Client: An arginine on a loop stands out at this site on a nucleotidyltransferase family protein from unclassified Elusimicrobiota.

The target sequence: MDLKKTLALLVGEFDRNGVPYAVIGGFAMGALGVPRSTLDLDFLVASDALGRVEPIMLSLGYQKVFSSENVSQYVSPSPQMGEVDFLHAFRPISLRMLAEAAAVPVFGQDAQVKVLKAEDIIGLKLQSIANNPDRQAKDGLDIEELMKRRKLDWEALRTYFELFGMSERFMELRSRYAGK

My starting minibinder: MTSEERRKALRRLLKSLEFNLNFFFFNYTADSKSEDSPEDFKDALEELFEEIDRLVDRFVKDDFDFSSDEKKEFKELLKRMQRRLDRVERRRR

In silico complex, binder last:
């Protein structure tokens, strides 16, 4: 996949059509300073904008291969365009996450892309760990890399960790990384 | 369908299921509002179950020659999803 070209094309169409979006997943980790190799693009998008997203994706040659209330997945037959996944924001927490996403300079600072806040990416990874403890090694490492490399809102993090029953782990991580 | 195409299709299916499950529970766990009625959550959970059942049916009806390892991986994901749903139901009782 040509990630730079594909991302620039999609974001350009989303901006042109007024689609509220934020990049998540592996690219978002990289944009936040934790390098990741990724073969697909993951977005959070407003659910009420899905009627605008689908025509954009189809016009670019994508096929929708999965759809539910929460997610949709698109695949291109072109190897350069790859796979694009959407999480659908329709509840207060996910709409707030979308509204608080920040524009981040990318591609040598020639473009701006909306990226989910690091604290909210951590929240999504905590849920992944809660659903599948086997994710602890990978997602736990990602969480620590963000904490090591960024100044974070530790009160927002405390709230997420408490919601997932992980307060003891939060105290350890705050002791280790807060004030860095 | 080639072996590589089967592996890609299985990987996509597993990713979609995992995304659907994780985001469903994220919204119902991390949302600070308690405005959902028990019936609204039950309806949302039943819709998630129906989607899982449709995906299981696709896997079964797709009579492509998946390896025993691929079939095992898919079945383990389904068991994990069912256990998570059972835990959520217990907590909301």
């Amino acid at each position: 996949m040509d990630l730079k070209k594909t991302l620039a094309l999609l974001v350009g169409e989303f901006d042109r059509n007024g689609v509220p979006y934020a990049v998540i997943g592996g690219f978002a980790m990289g944009a936040l300073g934790v390098p990741r190799s990724t073969l697909d693009l993951d977005f959070l998008v407003a659910s009420d904008a899905l009627g605008r997203v689908e025509p954009i994706m189809l016009s670019l040659g994508y096929q929708k291969v999965f759809s539910s209330e929460n997610v949709s997945q698109y695949v291109s037959p072109s190897p350069q365009m790859g796979e694009v996944d959407f999480l659908h924001a329709f509840r207060p927490i996910s709409l707030r996450m979308l509204a608080e996403a920040a524009a981040v300079p990318v591609f040598g600072q020639d473009a701006q892309v909306k990226v989910l806040k690091a604290e909210d990416i951590i929240g999504l990874k905590l849920q992944s760990i809660a659903n599948n403890p086997d994710r602890q090694a990978k997602d736990g490492l990602d969480i620590e890399e963000l904490m090591k490399r960024r100044k974070l809102d530790w009160e927002a993090l405390r709230t997420y960790f408490e919601l997932f029953g992980m307060s003891e782990r939060f105290m350890e991580l705050r002791s280790r990384y807060a004030g860095k | 369908m080639t072996s590589e195409e089967r592996r890609k299709a299985l990987r996509r299916l597993l990713k979609s299921l995992e995304f659907n499950l994780n985001f469903f529970f994220f919204n119902y766990t991390a949302d600070s509002k308690s405005e959902d009625s028990p019936e609204d959550f039950k309806d949302a959970l039943e819709e998630l179950f129906e989607e899982i059942d449709r995906l299981v049916d696709r896997f079964v009806k797709d009579d492509f020659d998946f390896s025993s390892d691929e079939k095992k991986e898919f079945k383990e994901l389904l068991k994990r999803m069912q256990r998570r749903l059972d835990r959520v139901e217990r907590r909301r009782r």

Consultant: That is target R91, near a hydrophobic pocket and a strand bearing F66. The binder meets them mainly through its first helix. All structures and binding changes here are computed from modelled interfaces, not measured.

Client: For the first step, does Y28E push affinity up or down?

Consultant: Neither, the model suggests. Binder Y28, in helix 1, has no lasting target contact. Glutamate forms a salt bridge with target R91, but that arginine already pairs with binder D31 and D36, so another acid may add little. The start remains the baseline.

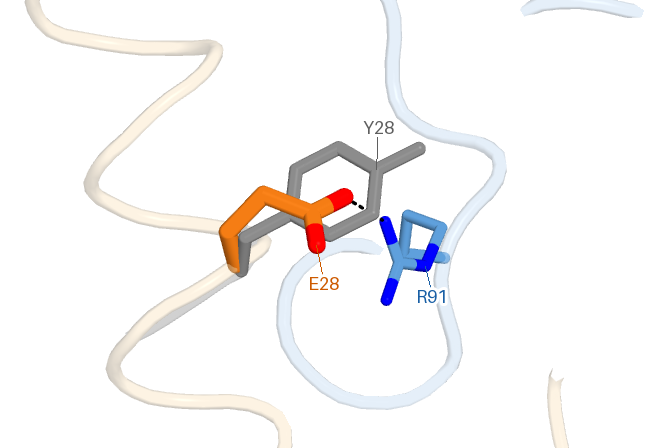
Y28E beside target R91, with the old side chain gray, the new one orange and target residues blue. Throughout, dashed lines are the polar contacts of just the one model drawn; the discussion ignores those that don't recur across predictions.

Client: Does R80E improve binding?

Consultant: No, predicted binding is neither better nor worse. This helix 3 swap gives up a contact with target N132, apparently a dispensable one. The baseline stands.

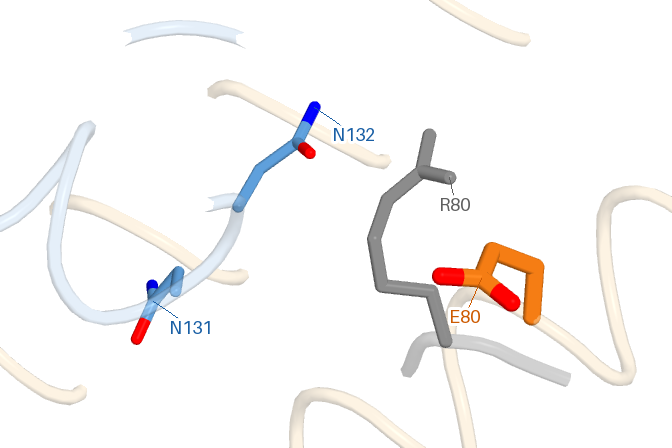
R80E with target N131 and N132.

Client: Which direction does affinity move with K33V?

Consultant: It is predicted to stay put, as does the baseline. This loop lysine only grazes target P92, so valine loses little by having no steady partner.

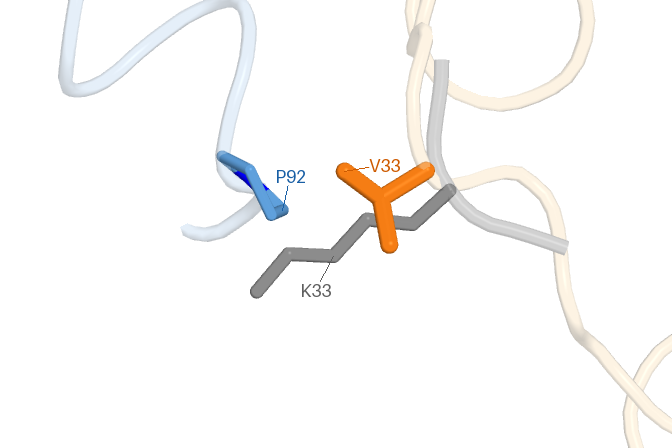
K33V near target P92.

Client: Does S16N+R80E compromise recognition?

Consultant: No, predicted recognition improves, and both swaps enter the baseline. In helix 1, N16 keeps serine's contact with target F66 and hydrogen bond to target Q73, and its larger amide also rests against Q73. Elsewhere, binder E18 gains a salt bridge to target R135. Since R80E alone is neutral, S16N probably drives the gain.

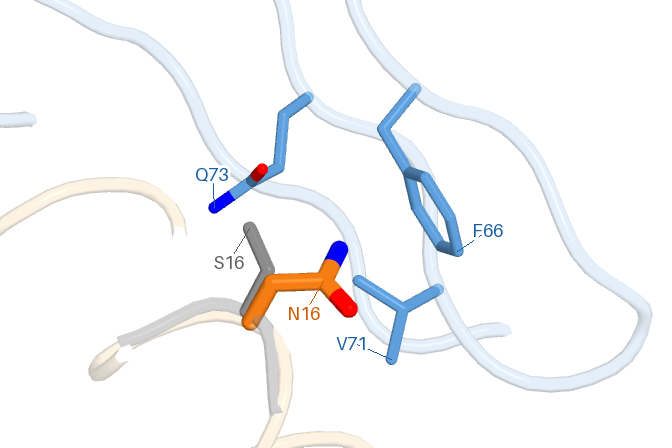
S16N with target F66, V71 and Q73.

Client: Hypothetically, would D43K make binding worse or better?

Consultant: Neither, by prediction. Both side chains at this helix 2 position lack a steady target contact, which probably explains why reversing the charge is tolerated. It is not carried forward.

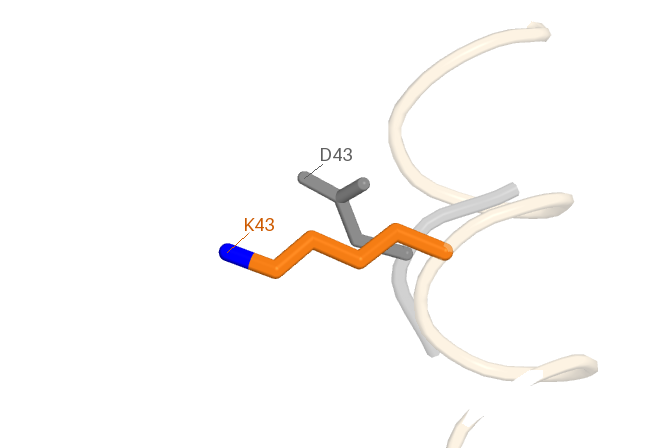
D43K, with no target residue close enough to draw.

Client: What is your opinion of N16P, up or down?

Consultant: Down, in the model, so N16 stays. Proline still lies against target F66 and Q73 but cannot donate the hydrogen bond that both serine and asparagine make. It may also distort the helix, and binder E18 loses its salt bridge.

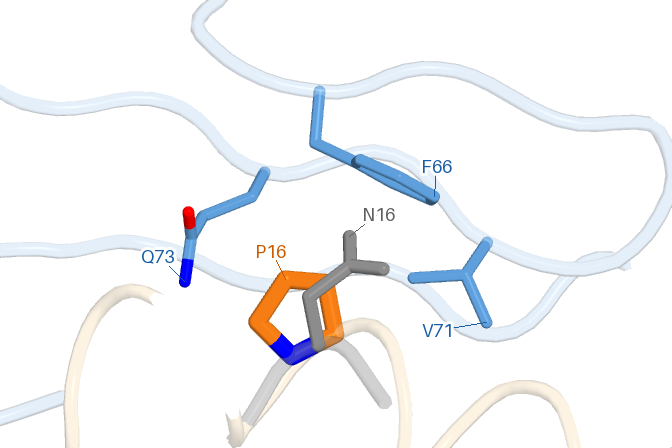
N16P with target F66, V71 and Q73.

Client: Is N20D+Y28E+D31Q an improvement?

Consultant: No, a large predicted regression, and the baseline holds. In the baseline, binder N20 hydrogen-bonds to target S68 and N70, while loop residue D31 pairs with target R91. Glutamine would remove that charge pairing, but the variant cannot be placed reliably, so the cause stays open.

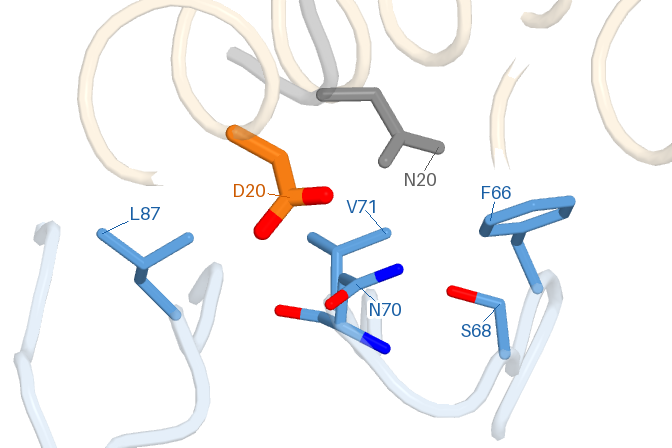
N20D with target F66, S68, N70, V71 and L87.

Client: Which way does affinity go with E18K+F24I+N27E?

Consultant: Sharply downward in the prediction, so none is kept. All lie in helix 1. Lysine forfeits the salt bridge to target R135 and brings a like charge, while isoleucine leans on target N70. Glutamate gains a salt bridge to target R91 and a hydrogen bond to target S94, yet those attractive contacts do not rescue the combination.

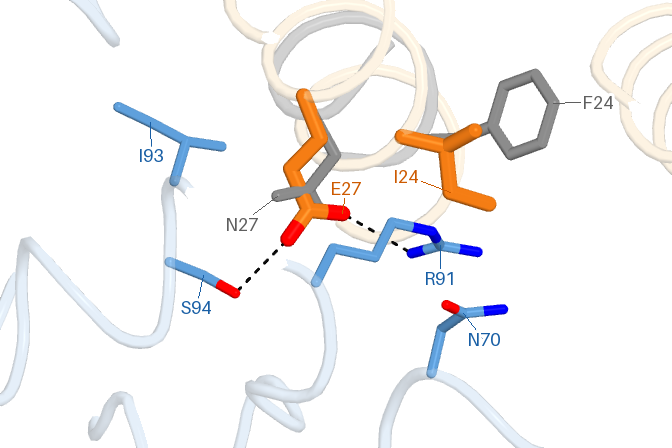
N27E and F24I with target N70, R91, I93 and S94.

Client: Does E18W+N22S+F26H compromise recognition?

Consultant: Yes, severely by prediction, with no trustworthy binding arrangement, so the baseline stands. Its F26 fills a pocket lined by target I93, M97, L124 and Y160, which should suit polar histidine poorly. But the swaps also remove the acid pairing with target R135 and shorten the side chain bonding to target N131, so none can be singled out.

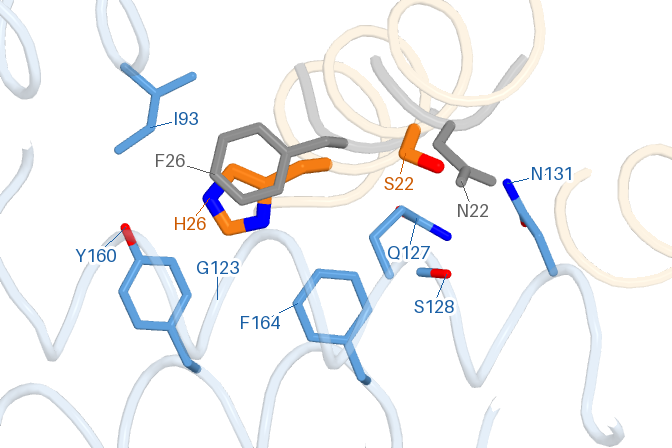
F26H and N22S laid onto the baseline's pose, with target I93, G123, Q127, S128, N131, Y160 and F164.

Client: Would F23T+E51R+R84Y make binding worse or better?

Consultant: Much worse, the model says, and again the placement is uncertain. Binder F23 nestles among target L44, L87 and H88, a space small, polar threonine would probably underfill. Binder E51 in helix 2 meets target S68, and binder R84 in helix 3 brushes target N131, so those swaps could matter too. None is kept.

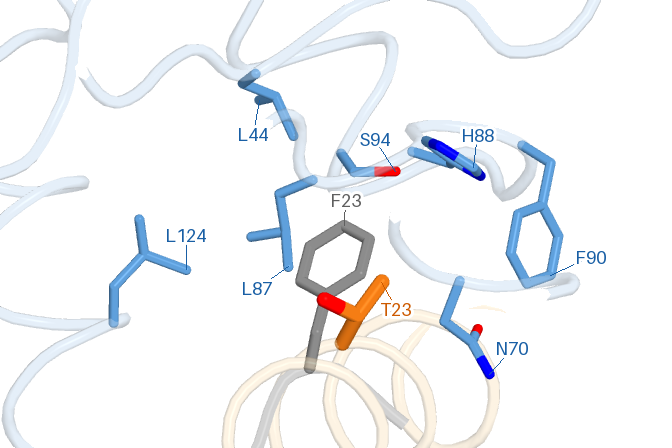
F23T with target L44, N70, L87, H88, F90, S94 and L124.

Client: Does N20D+F25L+L48F send affinity up or down?

Consultant: Up, by prediction, and all join the baseline. Aspartate, similar in shape to asparagine, keeps the hydrogen bonds to target S68 and N70. Leucine loosens the contact with target Q127, and phenylalanine in helix 2 just reaches target N70. Binder L13 and L17 now meet target F66, suggesting a subtle reseating. No single swap earns the credit, but D20 is evidently tolerated in this company.

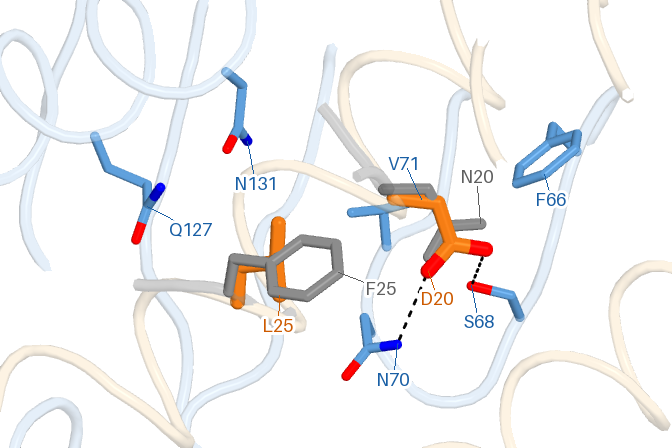
N20D and F25L with target F66, S68, N70, V71, Q127 and N131.

Client: Does R12E+L13V represent an improvement?

Consultant: No, a steep predicted regression, leaving the baseline intact. Binder R12, early in helix 1, lies along target V65 and Q73 and forms a salt bridge with target E83. Glutamate loses all that and may be repelled by E83. Valine also loses leucine's contact with target F66.

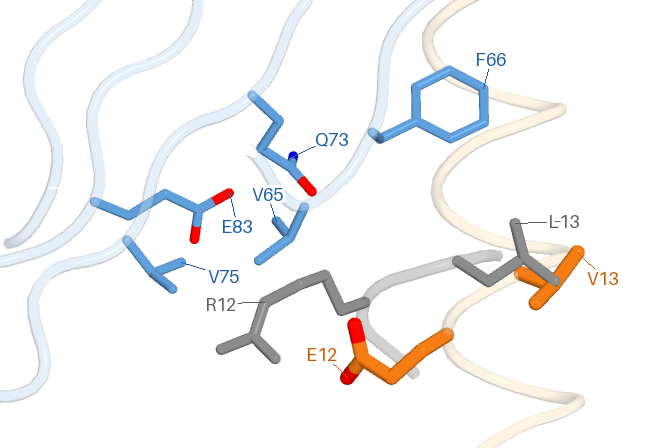
R12E and L13V with target V65, F66, Q73, V75 and E83.

Client: Where does affinity move with L13V alone?

Consultant: Upward, in the model, making this the baseline and implicating R12E in the previous drop. Valine only skims target F66, but binder F59 now reaches that ring, perhaps because the smaller side chain leaves room. Binder R84 also gains a hydrogen bond to target N131.

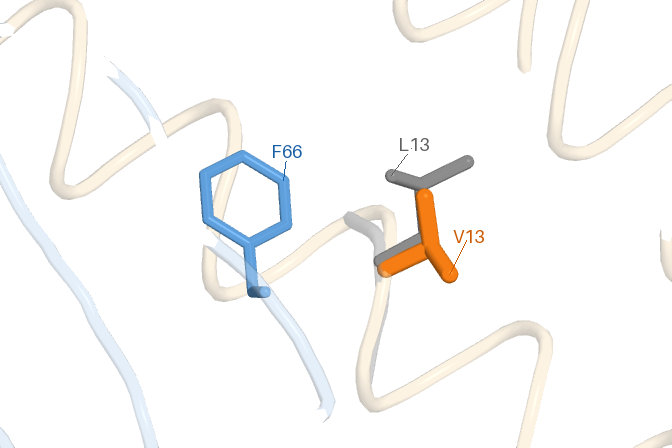
L13V beside target F66.

Client: Does N27T+D31E+L55I compromise recognition?

Consultant: Yes, predicted recognition suffers badly, so none is kept. Threonine stays against target R91 but lacks asparagine's hydrogen bond to target S94. Glutamate bonds to the backbone of target I93, and isoleucine in helix 2 keeps the contact with target F66. Binder D36 loses its salt bridge to R91. The disturbance around that arginine may matter, though no swap is isolated.

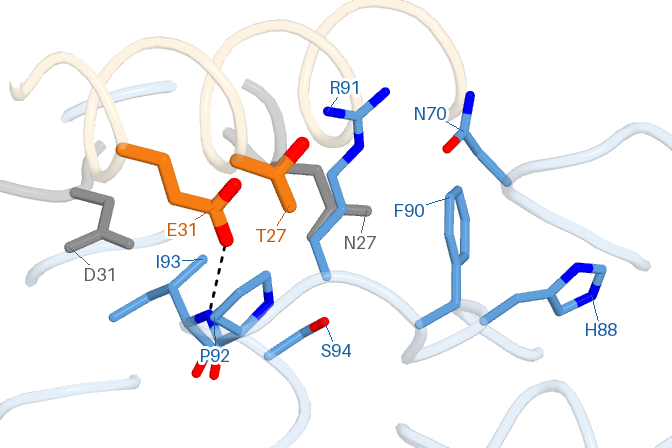
N27T and D31E with target N70, H88, F90, R91, P92, I93 and S94.

Client: Would F24L make the binder worse or better?

Consultant: Far worse, by prediction, so F24 stays. Either side chain only brushes target N70, so direct contacts do not explain it. The ring may support the binder's own fold, since binder A30 and S32 slip away from target F164 and L163.

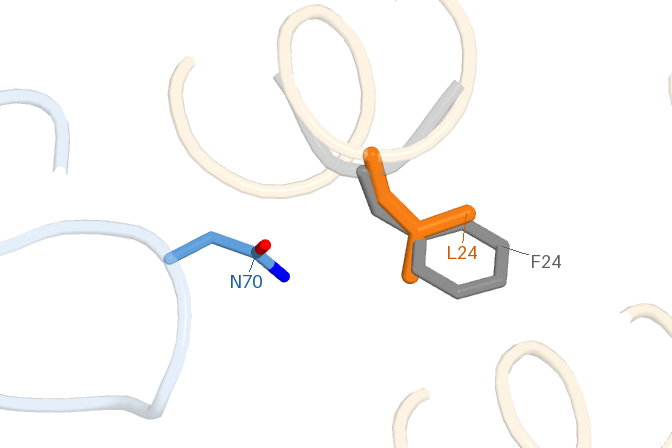
F24L near target N70.

Client: And your opinion on N27G, up or down?

Consultant: Down, by a wide predicted margin, and the baseline holds. Glycine loses the hydrogen bond to target S94 and most of the contact with target R91. Its flexibility may also loosen the end of helix 1.

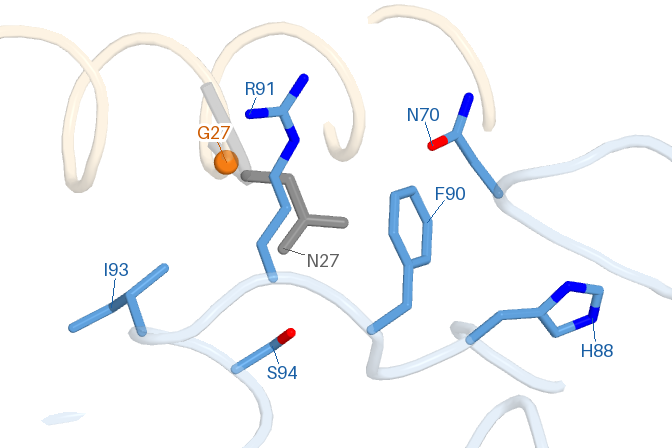
N27G with target N70, H88, F90, R91, I93 and S94.

Client: Which design comes out best overall?

Consultant: The one carrying L13V+S16N+N20D+F25L+L48F+R80E. It is predicted to bind far better than the start, with a confidently modelled interface.

Its sequence: MTSEERRKALRRVLKNLEFDLNFFLFNYTADSKSEDSPEDFKDALEEFFEEIDRLVDRFVKDDFDFSSDEKKEFKELLKEMQRRLDRVERRRR

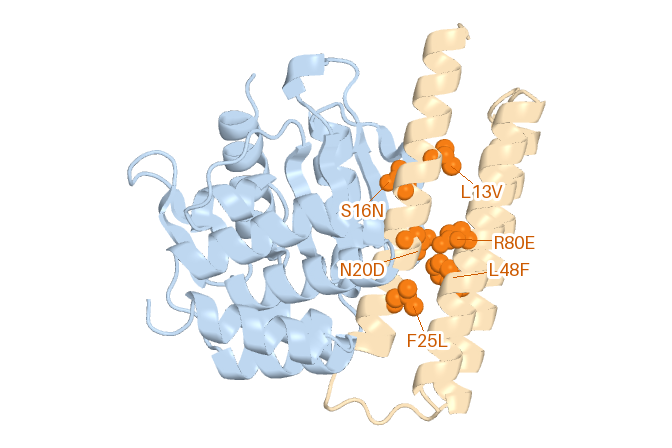
The final complex, with the target pale blue, the binder pale orange and side chains that differ from the start as orange spheres.

Client: So what does this target want from a binder?

Consultant: The predictions favor a helix that sets F23 and F26 into the target's hydrophobic pockets, though both are changed only alongside other swaps. Around them, they favor arginine at binder position 12 for target E83, asparagine at 16 for target Q73, a hydrogen-bond acceptor at 20 for target S68 and N70, and asparagine at 27 for target R91 and S94. Target F66 suits hydrophobic neighbors, with compact valine at binder position 13. Keep binder F24 despite its slight contact.

Charge changes at binder positions 28, 33, 43 and 80 make little predicted difference, even where a salt bridge appears. The predictions argue against an acid at 12, proline at 16, leucine at 24, glycine at 27 and, less certainly, polar replacements for F23 or F26.